# Mutating a minibinder against a metallo-beta-lactamase domain protein

The target was a metallo-beta-lactamase domain-containing protein from Bacillota.

Target sequence: MKVTYLNHSGFLLELEDCYIIFDYYRGELPPLNKEKEVFVFCSHVHADHYNPKIFSLLDGQGISYQAVLANDIRDKKRLSEIRHCFVEADKSYPLDHGIQLETLLSNDSGVALILKTKEGSIYHAGDLNDWYWEGDPEEDNRRLREIYHREIGRIKGRHFDLAFVPLDPRLEAHYADGILYFLENVDCDAIFPMHYWGEPAVIQRFITEYPEYRSRIKNTETAKGEEL

Starting binder: QEDRRRRRRLEELIDRIRRLRRRLERVGDGDDEAEELFDEYRDVWDDFQRAAIRSRDRDDRRAARRFYREEYRFYRRLVARFLQ

Predicted complex (target, then binder):
């Protein structure tokens, strides 16, 4: 399984039988094998997680694809010509190529995505995170944290070969609260931090402050077909 | 002086976001320039996030967060409008 970072929360995975794209925002696609189908996953409708230009990029390469979309996405104009399905939180869906999808509720719209594949298990948080904003009302922060803890609690003790988890420096002193809670409750071999707005120094900050997790944390910026 | 430059940059981005939003609110759905204008709007929002992260003054970061909370709803409406 090979991992390529595209931008922000967007990743390309190459499996033996297919490709997976998560939450395309920006960035160029590498040349893809036309013999493999692409699954385009979109965790929610926010513009930094759903950019319909992904479909034009795939069309430009002549690649077969299908979209798996959180049900808050309402781009009916483009979707009328695209093979797609909508998914809801807290559900399970069988997909082609032997992929099983499970969803969690995101506390910032849409879903977190869990894929069980022939080559391993994958977690993509979407925007599910411990969103604690200094200066916001404490009640709002507590509510978001409670939802986050509840949803991670639903997967407590699960194992993932691969995870994509927010590490957002806008959260200042609380930047690591979400990823630490994930690491404390979920067993994961490799984590690609994401959602850091082109400020990758936050990854080194995390490794420096929490060196006990160094072996599990990947440098997202260097993921260019990285073998796992 | 470094803080003053960073504050001025942040204020310029905030003003530009507001102006682009107002222009987008007036653009017809079939306007040839709408997609280009929306792409510019996204780019300015990205620059704003980065400027807020790089801000060293806590009061400036809090002001940026308040602006985000108040203004992002318009961004969401524009996304819904242009993607319907």
């Amino acid at each position: 399984m090979k991992v390529t970072y595209l931008n922000h929360s967007g990743f390309l995975l190459e499996l033996e039988d297919c490709y997976i794209i998560f939450d395309y925002y920006r960035g160029e696609l590498p040349p893809l094998n036309k013999e493999k189908e692409v699954f385009v996953f979109c965790s929610h409708v926010h513009a930094d997680h759903y950019n319909p230009k992904i479909f034009s990029l795939l069309d430009g390469q002549g690649i077969s694809y299908q979209a798996v979309l959180a049900n808050d996405i309402r781009d009916k104009k483009r979707l009328s010509e695209i093979r797609h399905c909508f998914v809801e939180a807290d559900k399970s869906y069988p997909l082609d190529h032997g992929i099983q999808l499970e969803t969690l509720l995101s506390n910032d719209s849409g879903v977190a995505l869990i894929l069980k594949t022939k080559e391993g298990s994958i977690y993509h948080a979407g925007d599910l995170n411990d969103w604690y904003w200094e200066g916001d009302p404490e009640e709002d922060n507590r509510r978001l944290r409670e939802i986050y803890h509840r949803e991670i609690g639903r997967i407590k003790g699960r194992h993932f070969d691969l995870a994509f988890v927010p590490l957002d420096p806008r959260l200042e002193a609380h930047y690591a609260d979400g990823i630490l809670y994930f690491l404390e409750n979920v067993d994961c071999d490799a984590i690609f931090p994401m959602h850091y707005w082109g400020e990758p120094a936050v990854i080194q900050r995390f490794i420096t402050e929490y060196p006990e997790y160094r072996s599990r944390i990947k440098n997202t910026e260097t993921a260019k077909g990285e073998e796992l | 002086q470094e803080d003053r430059r960073r504050r001025r940059r942040l204020e310029e981005l905030i003003d530009r976001i507001r102006r682009l939003r107002r222009r987008l609110e007036r653009v017809g759905d079939g306007d040839d320039e709408a997609e280009e204008l929306f792409d510019e709007y996204r780019d300015v929002w990205d620059d704003f996030q980065r400027a807020a992260i790089r801000s060293r003054d806590r009061d400036d970061r809090r002001a940026a967060r308040r602006f985000y909370r108040e203004e992002y709803r318009f961004y969401r409406r524009l996304v819904a409008r242009f993607l319907q």

Every structure here, and every verdict on whether a mutation helped, hurt or preserved binding, was computed rather than measured.

## Design 1: Q49Y/R50V

Q49Y/R50V, in the binder's second helix, was predicted to impair binding severely, so the starting sequence remained the current lead. Gln49 had hydrogen-bonded to the target's Arg170 and rested against Arg170 and Trp197, while Arg50 only grazed target Trp197, Gly198 and Glu199. The mutant could not be placed reliably on the target, so its contacts were unknown, and neither mutation could be blamed alone.

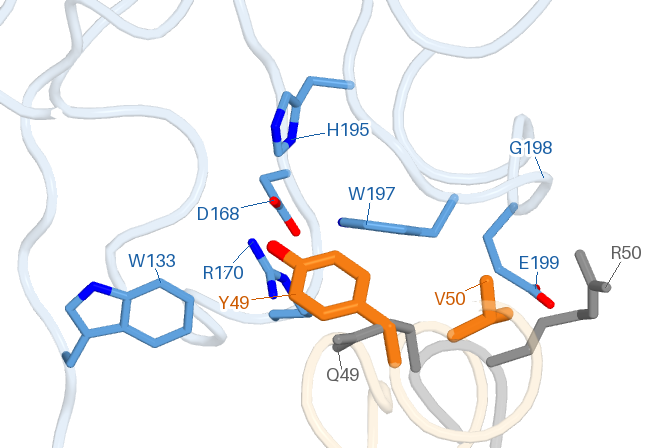
Q49Y/R50V overlaid on the starting pose, with old side chains in gray, new ones in orange and target residues, including Arg170, Trp197 and Glu199, in blue. Here and below, any dashes link polar atoms that lie close in one sampled model; some don't hold up in repeat predictions, and the text doesn't count them.

## Design 2: Y72K/Y75Q

With Y72K/Y75Q in the third helix, the modelled interaction got stronger, and this design became the current lead. Tyr72 had only brushed the target loop of His46, Ala47 and Asp48, whereas Lys72 settled against His46. Tyr75 had leaned on target Ala47, but Gln75 found no lasting partner.

Elsewhere, binder Arg42 gained a hydrogen bond to the backbone of Ala47, and binder Trp45 and Arg62 met target Trp197 and Gly135, respectively. Replacing two bulky rings with flexible polar side chains may have let the binder seat better, though the mutations' separate contributions were unknown.

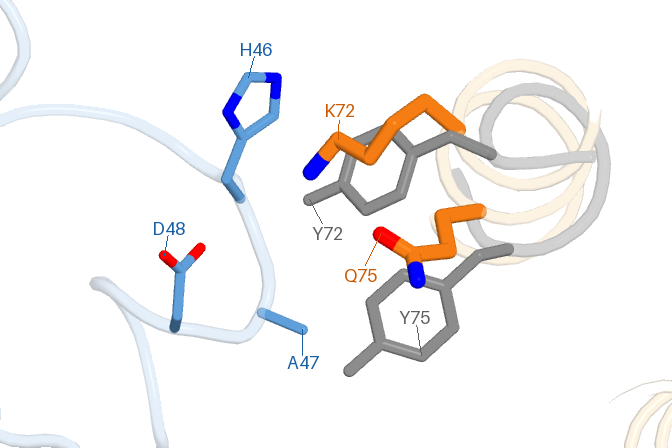
Y72K/Y75Q beside target His46, Ala47 and Asp48.

## Design 3: E35S/Q49F

E35S/Q49F, both in the second helix, left predicted binding about the same and was not kept. Position 35 had no stable target contact before or after. Phe49 lay against target Arg170 and Trp197 but could not make glutamine's hydrogen bond to Arg170, a loss its broad ring may have offset. Binder Phe38 also reached target Ala47, while binder Trp45 and Lys72 lost their recently gained contacts.

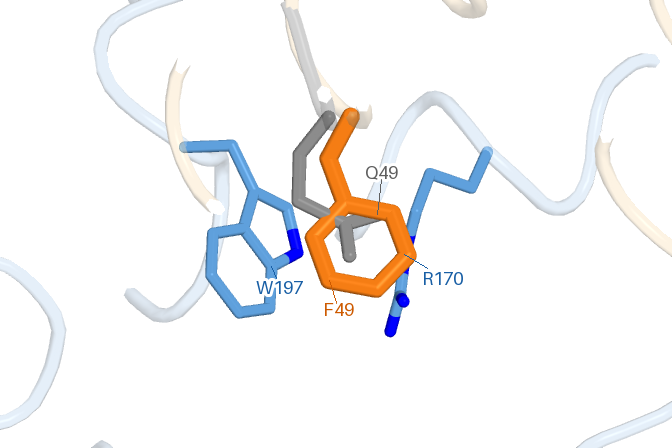
Q49F with target Arg170 and Trp197.

## Design 4: R65Y

The third-helix mutation R65Y made no appreciable difference to the modelled interaction, and the current lead stood. Arg65 had rested on target Trp133 and formed a salt bridge with Asp136. Tyrosine kept the first contact, gave up the bridge and reached target Arg170. Compensation may also have come from binder Tyr68 and Arg69, which met Trp133, and from a new salt bridge between binder Lys72 and target Asp108.

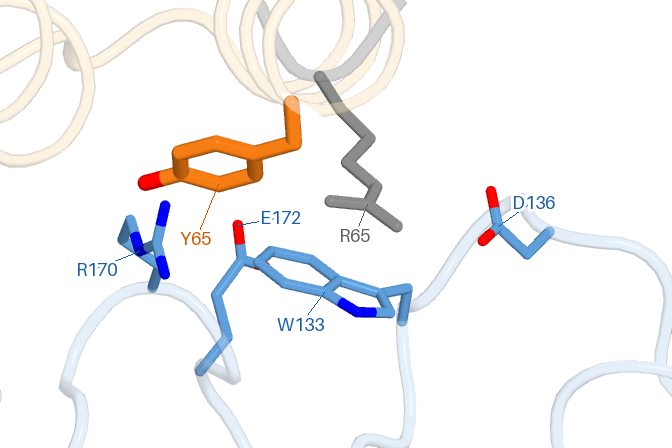
R65Y among target Trp133, Asp136, Arg170 and Glu172.

## Design 5: R42H

R42H, in the second helix, was predicted to improve binding and joined Y72K/Y75Q in the current lead. Arg42 had touched target Tyr25 and Asn51 and made backbone-mediated hydrogen bonds with Arg26 and Ala47. His42 simply sat against Ala47.

These sparser contacts did not explain the gain. One possibility is that a compact, mostly neutral ring suited the neighborhood of the target's positive Arg26 better than another long, positive side chain did.

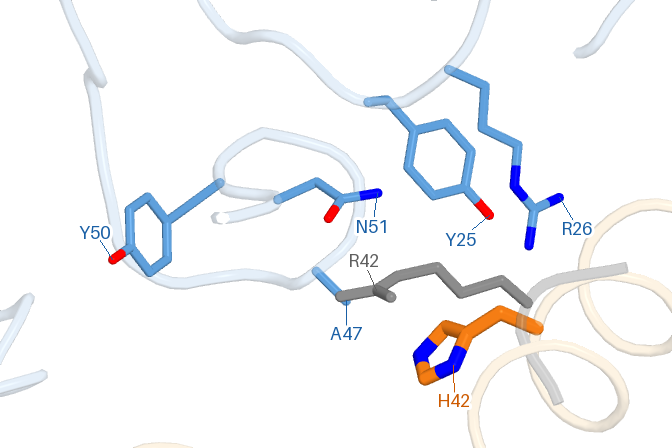
R42H near target Tyr25, Arg26, Ala47 and Asn51.

## Design 6: R65Y

When R65Y was made in the lead carrying His42, the modelled interaction got weaker, and Arg65 stayed. Tyr65 again lay against target Trp133 and Arg170 at the cost of the Asp136 salt bridge. This time binder Lys72 gained no bridge, binder Arg61 lost its packing against target Glu172, and His42 traded target Ala47 for Tyr25. The cost of removing Arg65 apparently depended on how the rest of the interface adjusted.

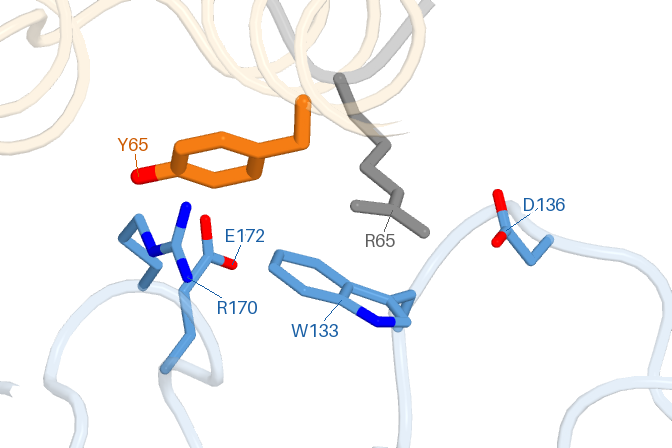
R65Y in the His42 background, with target Trp133, Asp136, Arg170 and Glu172.

## Design 7: R58K/L83F

Predicted binding fell with R58K/L83F, at opposite ends of the third helix, and the pair was dropped. Arg58 had formed a salt bridge with target Glu134, but the shorter Lys58 held no consistent contact despite having the same charge. Leu83 had rested on target Tyr50; Phe83 lay against Pro52 and Asp75 instead, its backbone hydrogen-bonding to those of target Asp75 and Lys76. Either mutation could have caused the decline.

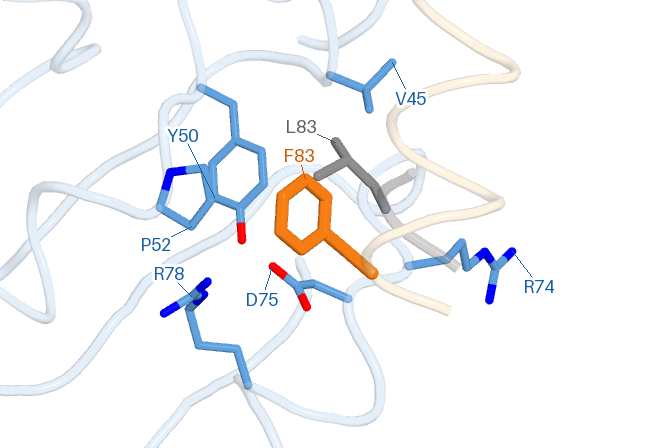
L83F with target Tyr50, Pro52, Arg74 and Asp75.

## Design 8: R50S/L83F

R50S/L83F was also predicted to impair binding and was not carried forward. In the current lead, Arg50 lay along target Trp197 and Glu199. The small Ser50 hydrogen-bonded to Glu199 but no longer reached Trp197. Phe83 again left target Tyr50 for Pro52 and Asp75, with a backbone hydrogen bond to Lys76. Its presence in two poorer designs cast suspicion on L83F, but it was never tried alone.

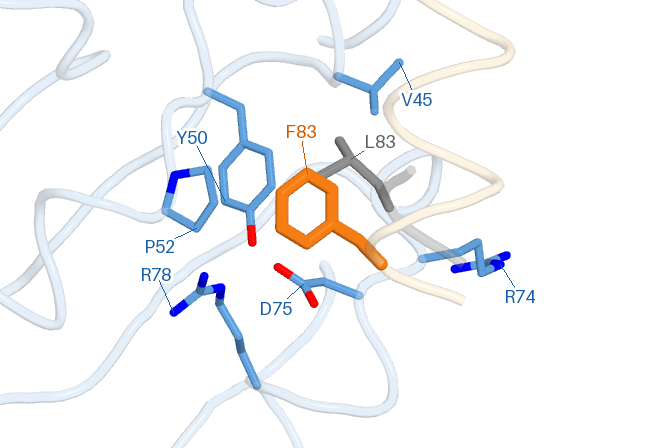
L83F in the R50S/L83F design, near target Tyr50, Pro52 and Asp75.

## Design 9: Q49M

Q49M weakened the modelled interaction, leaving the current lead in place. Methionine preserved the packing against target Arg170 and Trp197 but lost the hydrogen bond to Arg170. Phe49 had lost that bond without a net penalty, although in an earlier lead and alongside E35S. Perhaps a flat ring could make up for the missing bond where a flexible thioether could not.

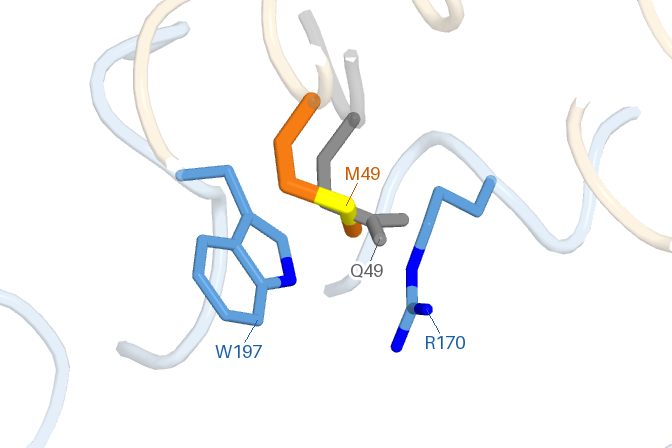
Q49M beside target Arg170 and Trp197.

## Design 10: R50Q

On its own, R50Q was predicted to impair binding, so Arg50 was retained. Gln50 still touched target Glu199, but it replaced arginine's packing against Trp197 with a hydrogen bond to that residue's backbone. The new bond seemed a poor substitute for a long side chain lying against the tryptophan. Losing a positive charge near Glu199 may also have mattered, although Arg50 had shown no salt bridge there.

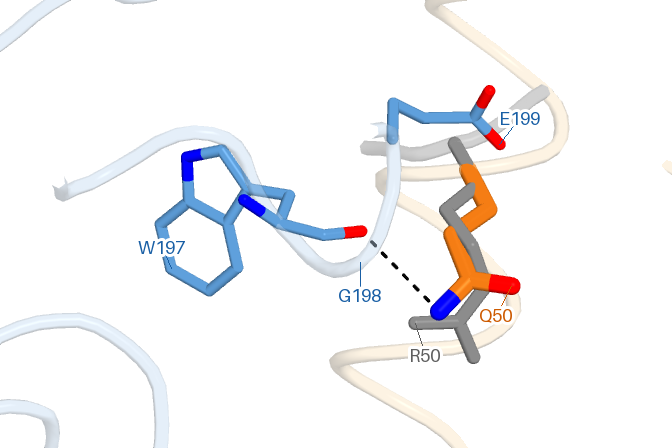
R50Q with target Trp197, Gly198 and Glu199.

## Design 11: G30E

The modelled interaction held roughly steady with G30E, in a binder loop, and the mutation was not adopted. Gly30 had no persistent contact with the target, and Glu30 only skimmed target Lys77. Opposite charges meeting so lightly probably offered little.

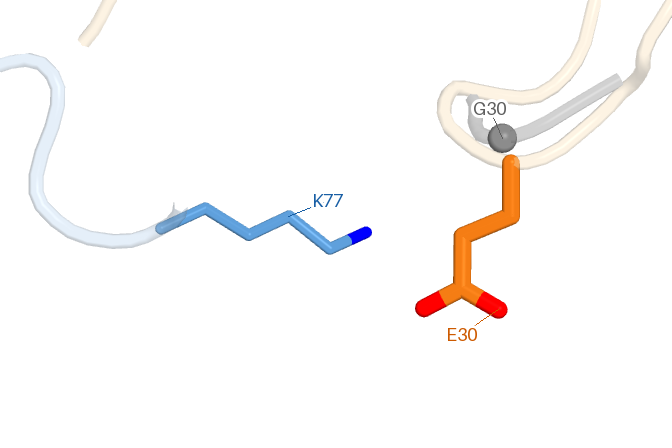
G30E and target Lys77.

## Design 12: I53V

I53V, in the second helix, made the modelled interaction much weaker and was discarded. Ile53 had nestled among target Pro169, Arg170, Trp197 and Glu199. Valine, just one carbon smaller, kept the others but lost Pro169. The whole binder shifted, and its Asp39 lost both a salt bridge to target Lys53 and a backbone hydrogen bond with Arg26. Filling this site completely may have helped hold distant parts of the interface in register.

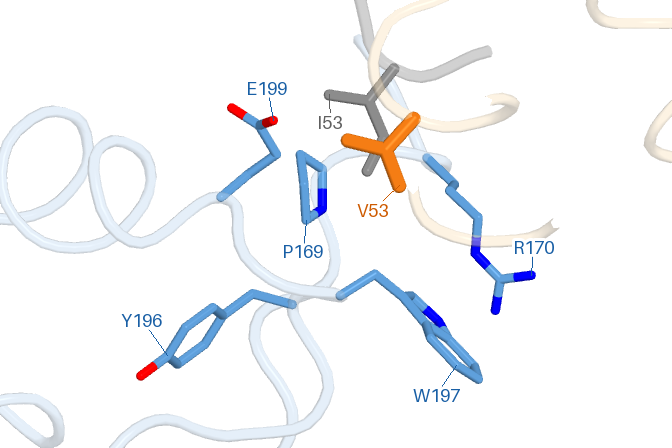
I53V among target Pro169, Arg170, Trp197 and Glu199.

## Design 13: R50Y

Predicted binding dropped sharply with R50Y, and the current lead was unchanged. Tyr50 still met target Trp197 but exchanged Glu199 for Gly198, and the binder moved on the target. Binder Glu35 gained a salt bridge to target Arg78, while binder Arg65 lost its bridge to Asp136. Like serine and glutamine, tyrosine did not reproduce arginine's packing across both Trp197 and Glu199, and its rigid ring may have forced the move.

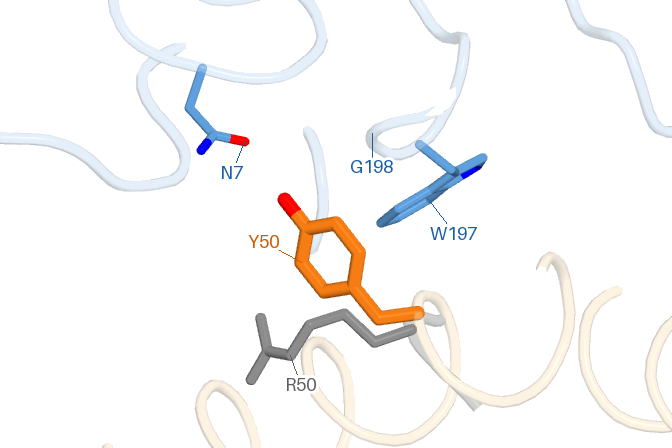
R50Y near target Asn7, Trp197 and Gly198, with the earlier binder overlaid on the new pose.

## Design 14: H42Y

H42Y had little effect on predicted binding, so His42 stayed. Tyrosine rested against target Ala47 just as histidine had. That fitted the idea that this spot suited a largely uncharged ring, without needing histidine in particular.

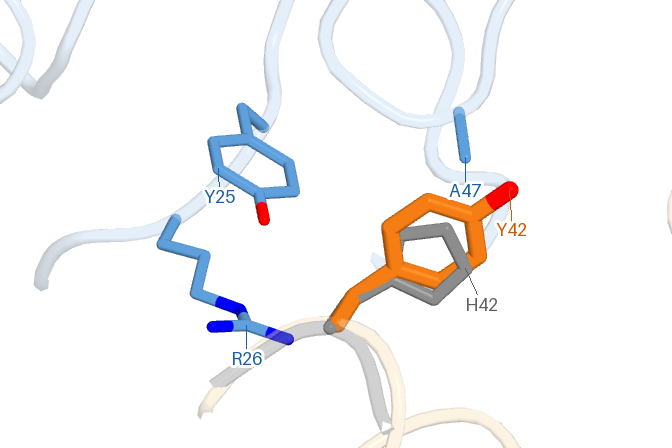
H42Y beside target Tyr25, Arg26 and Ala47.

## Design 15: F38D

With F38D in the second helix, the modelled interaction was essentially unchanged, and the mutation was set aside. Phe38 had made only glancing contact with target Ala47, and Asp38 had no regular partner. Tolerance of such a drastic chemical change suggested that this position contributed little.

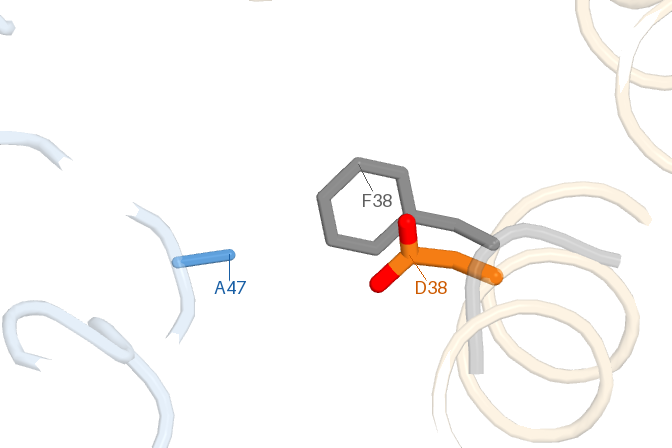
F38D and target Ala47.

## What this target wants from a binder

The best design overall was Design 5, carrying R42H/Y72K/Y75Q, and it was predicted to bind far better than the starting sequence.

Final binder: QEDRRRRRRLEELIDRIRRLRRRLERVGDGDDEAEELFDEYHDVWDDFQRAAIRSRDRDDRRAARRFYREEKRFQRRLVARFLQ

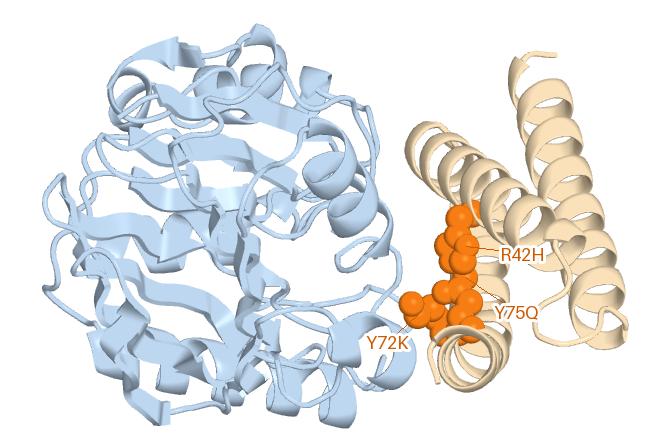
The final complex, with the target in pale blue, the binder in pale orange and the R42H/Y72K/Y75Q side chains as orange spheres.

The predictions favored a close fit between the binder's second helix and the target surface around Arg170 and Trp197. That meant isoleucine at 53, large enough to reach target Pro169, and arginine at 50, spanning Trp197 and Glu199. At 49 it meant a glutamine hydrogen-bonding to Arg170, although phenylalanine was tolerated in one pairing.

Complementary charges surrounded this patch in the confidently modelled final complex. Binder Asp39 paired with target Lys53, and binder Asp43 and Asp46 with Arg26. Binder arginines 54, 58 and 61 paired with target Glu199, Glu134 and Glu172, respectively, and arginines 65 and 69 with Asp136. Most of these were never mutated, so their importance was inferred from the structure.

Near the target's His46 and Ala47, the predictions preferred histidine or tyrosine to arginine at binder position 42, and the Lys72/Gln75 pair to two tyrosines. The mutations tried at 30 and 38 mattered little. The models argued against shrinking Ile53, replacing Arg50, or putting methionine at 49 or tyrosine at 65. Less certainly, they disfavored R58K and L83F, which appeared only in double mutants.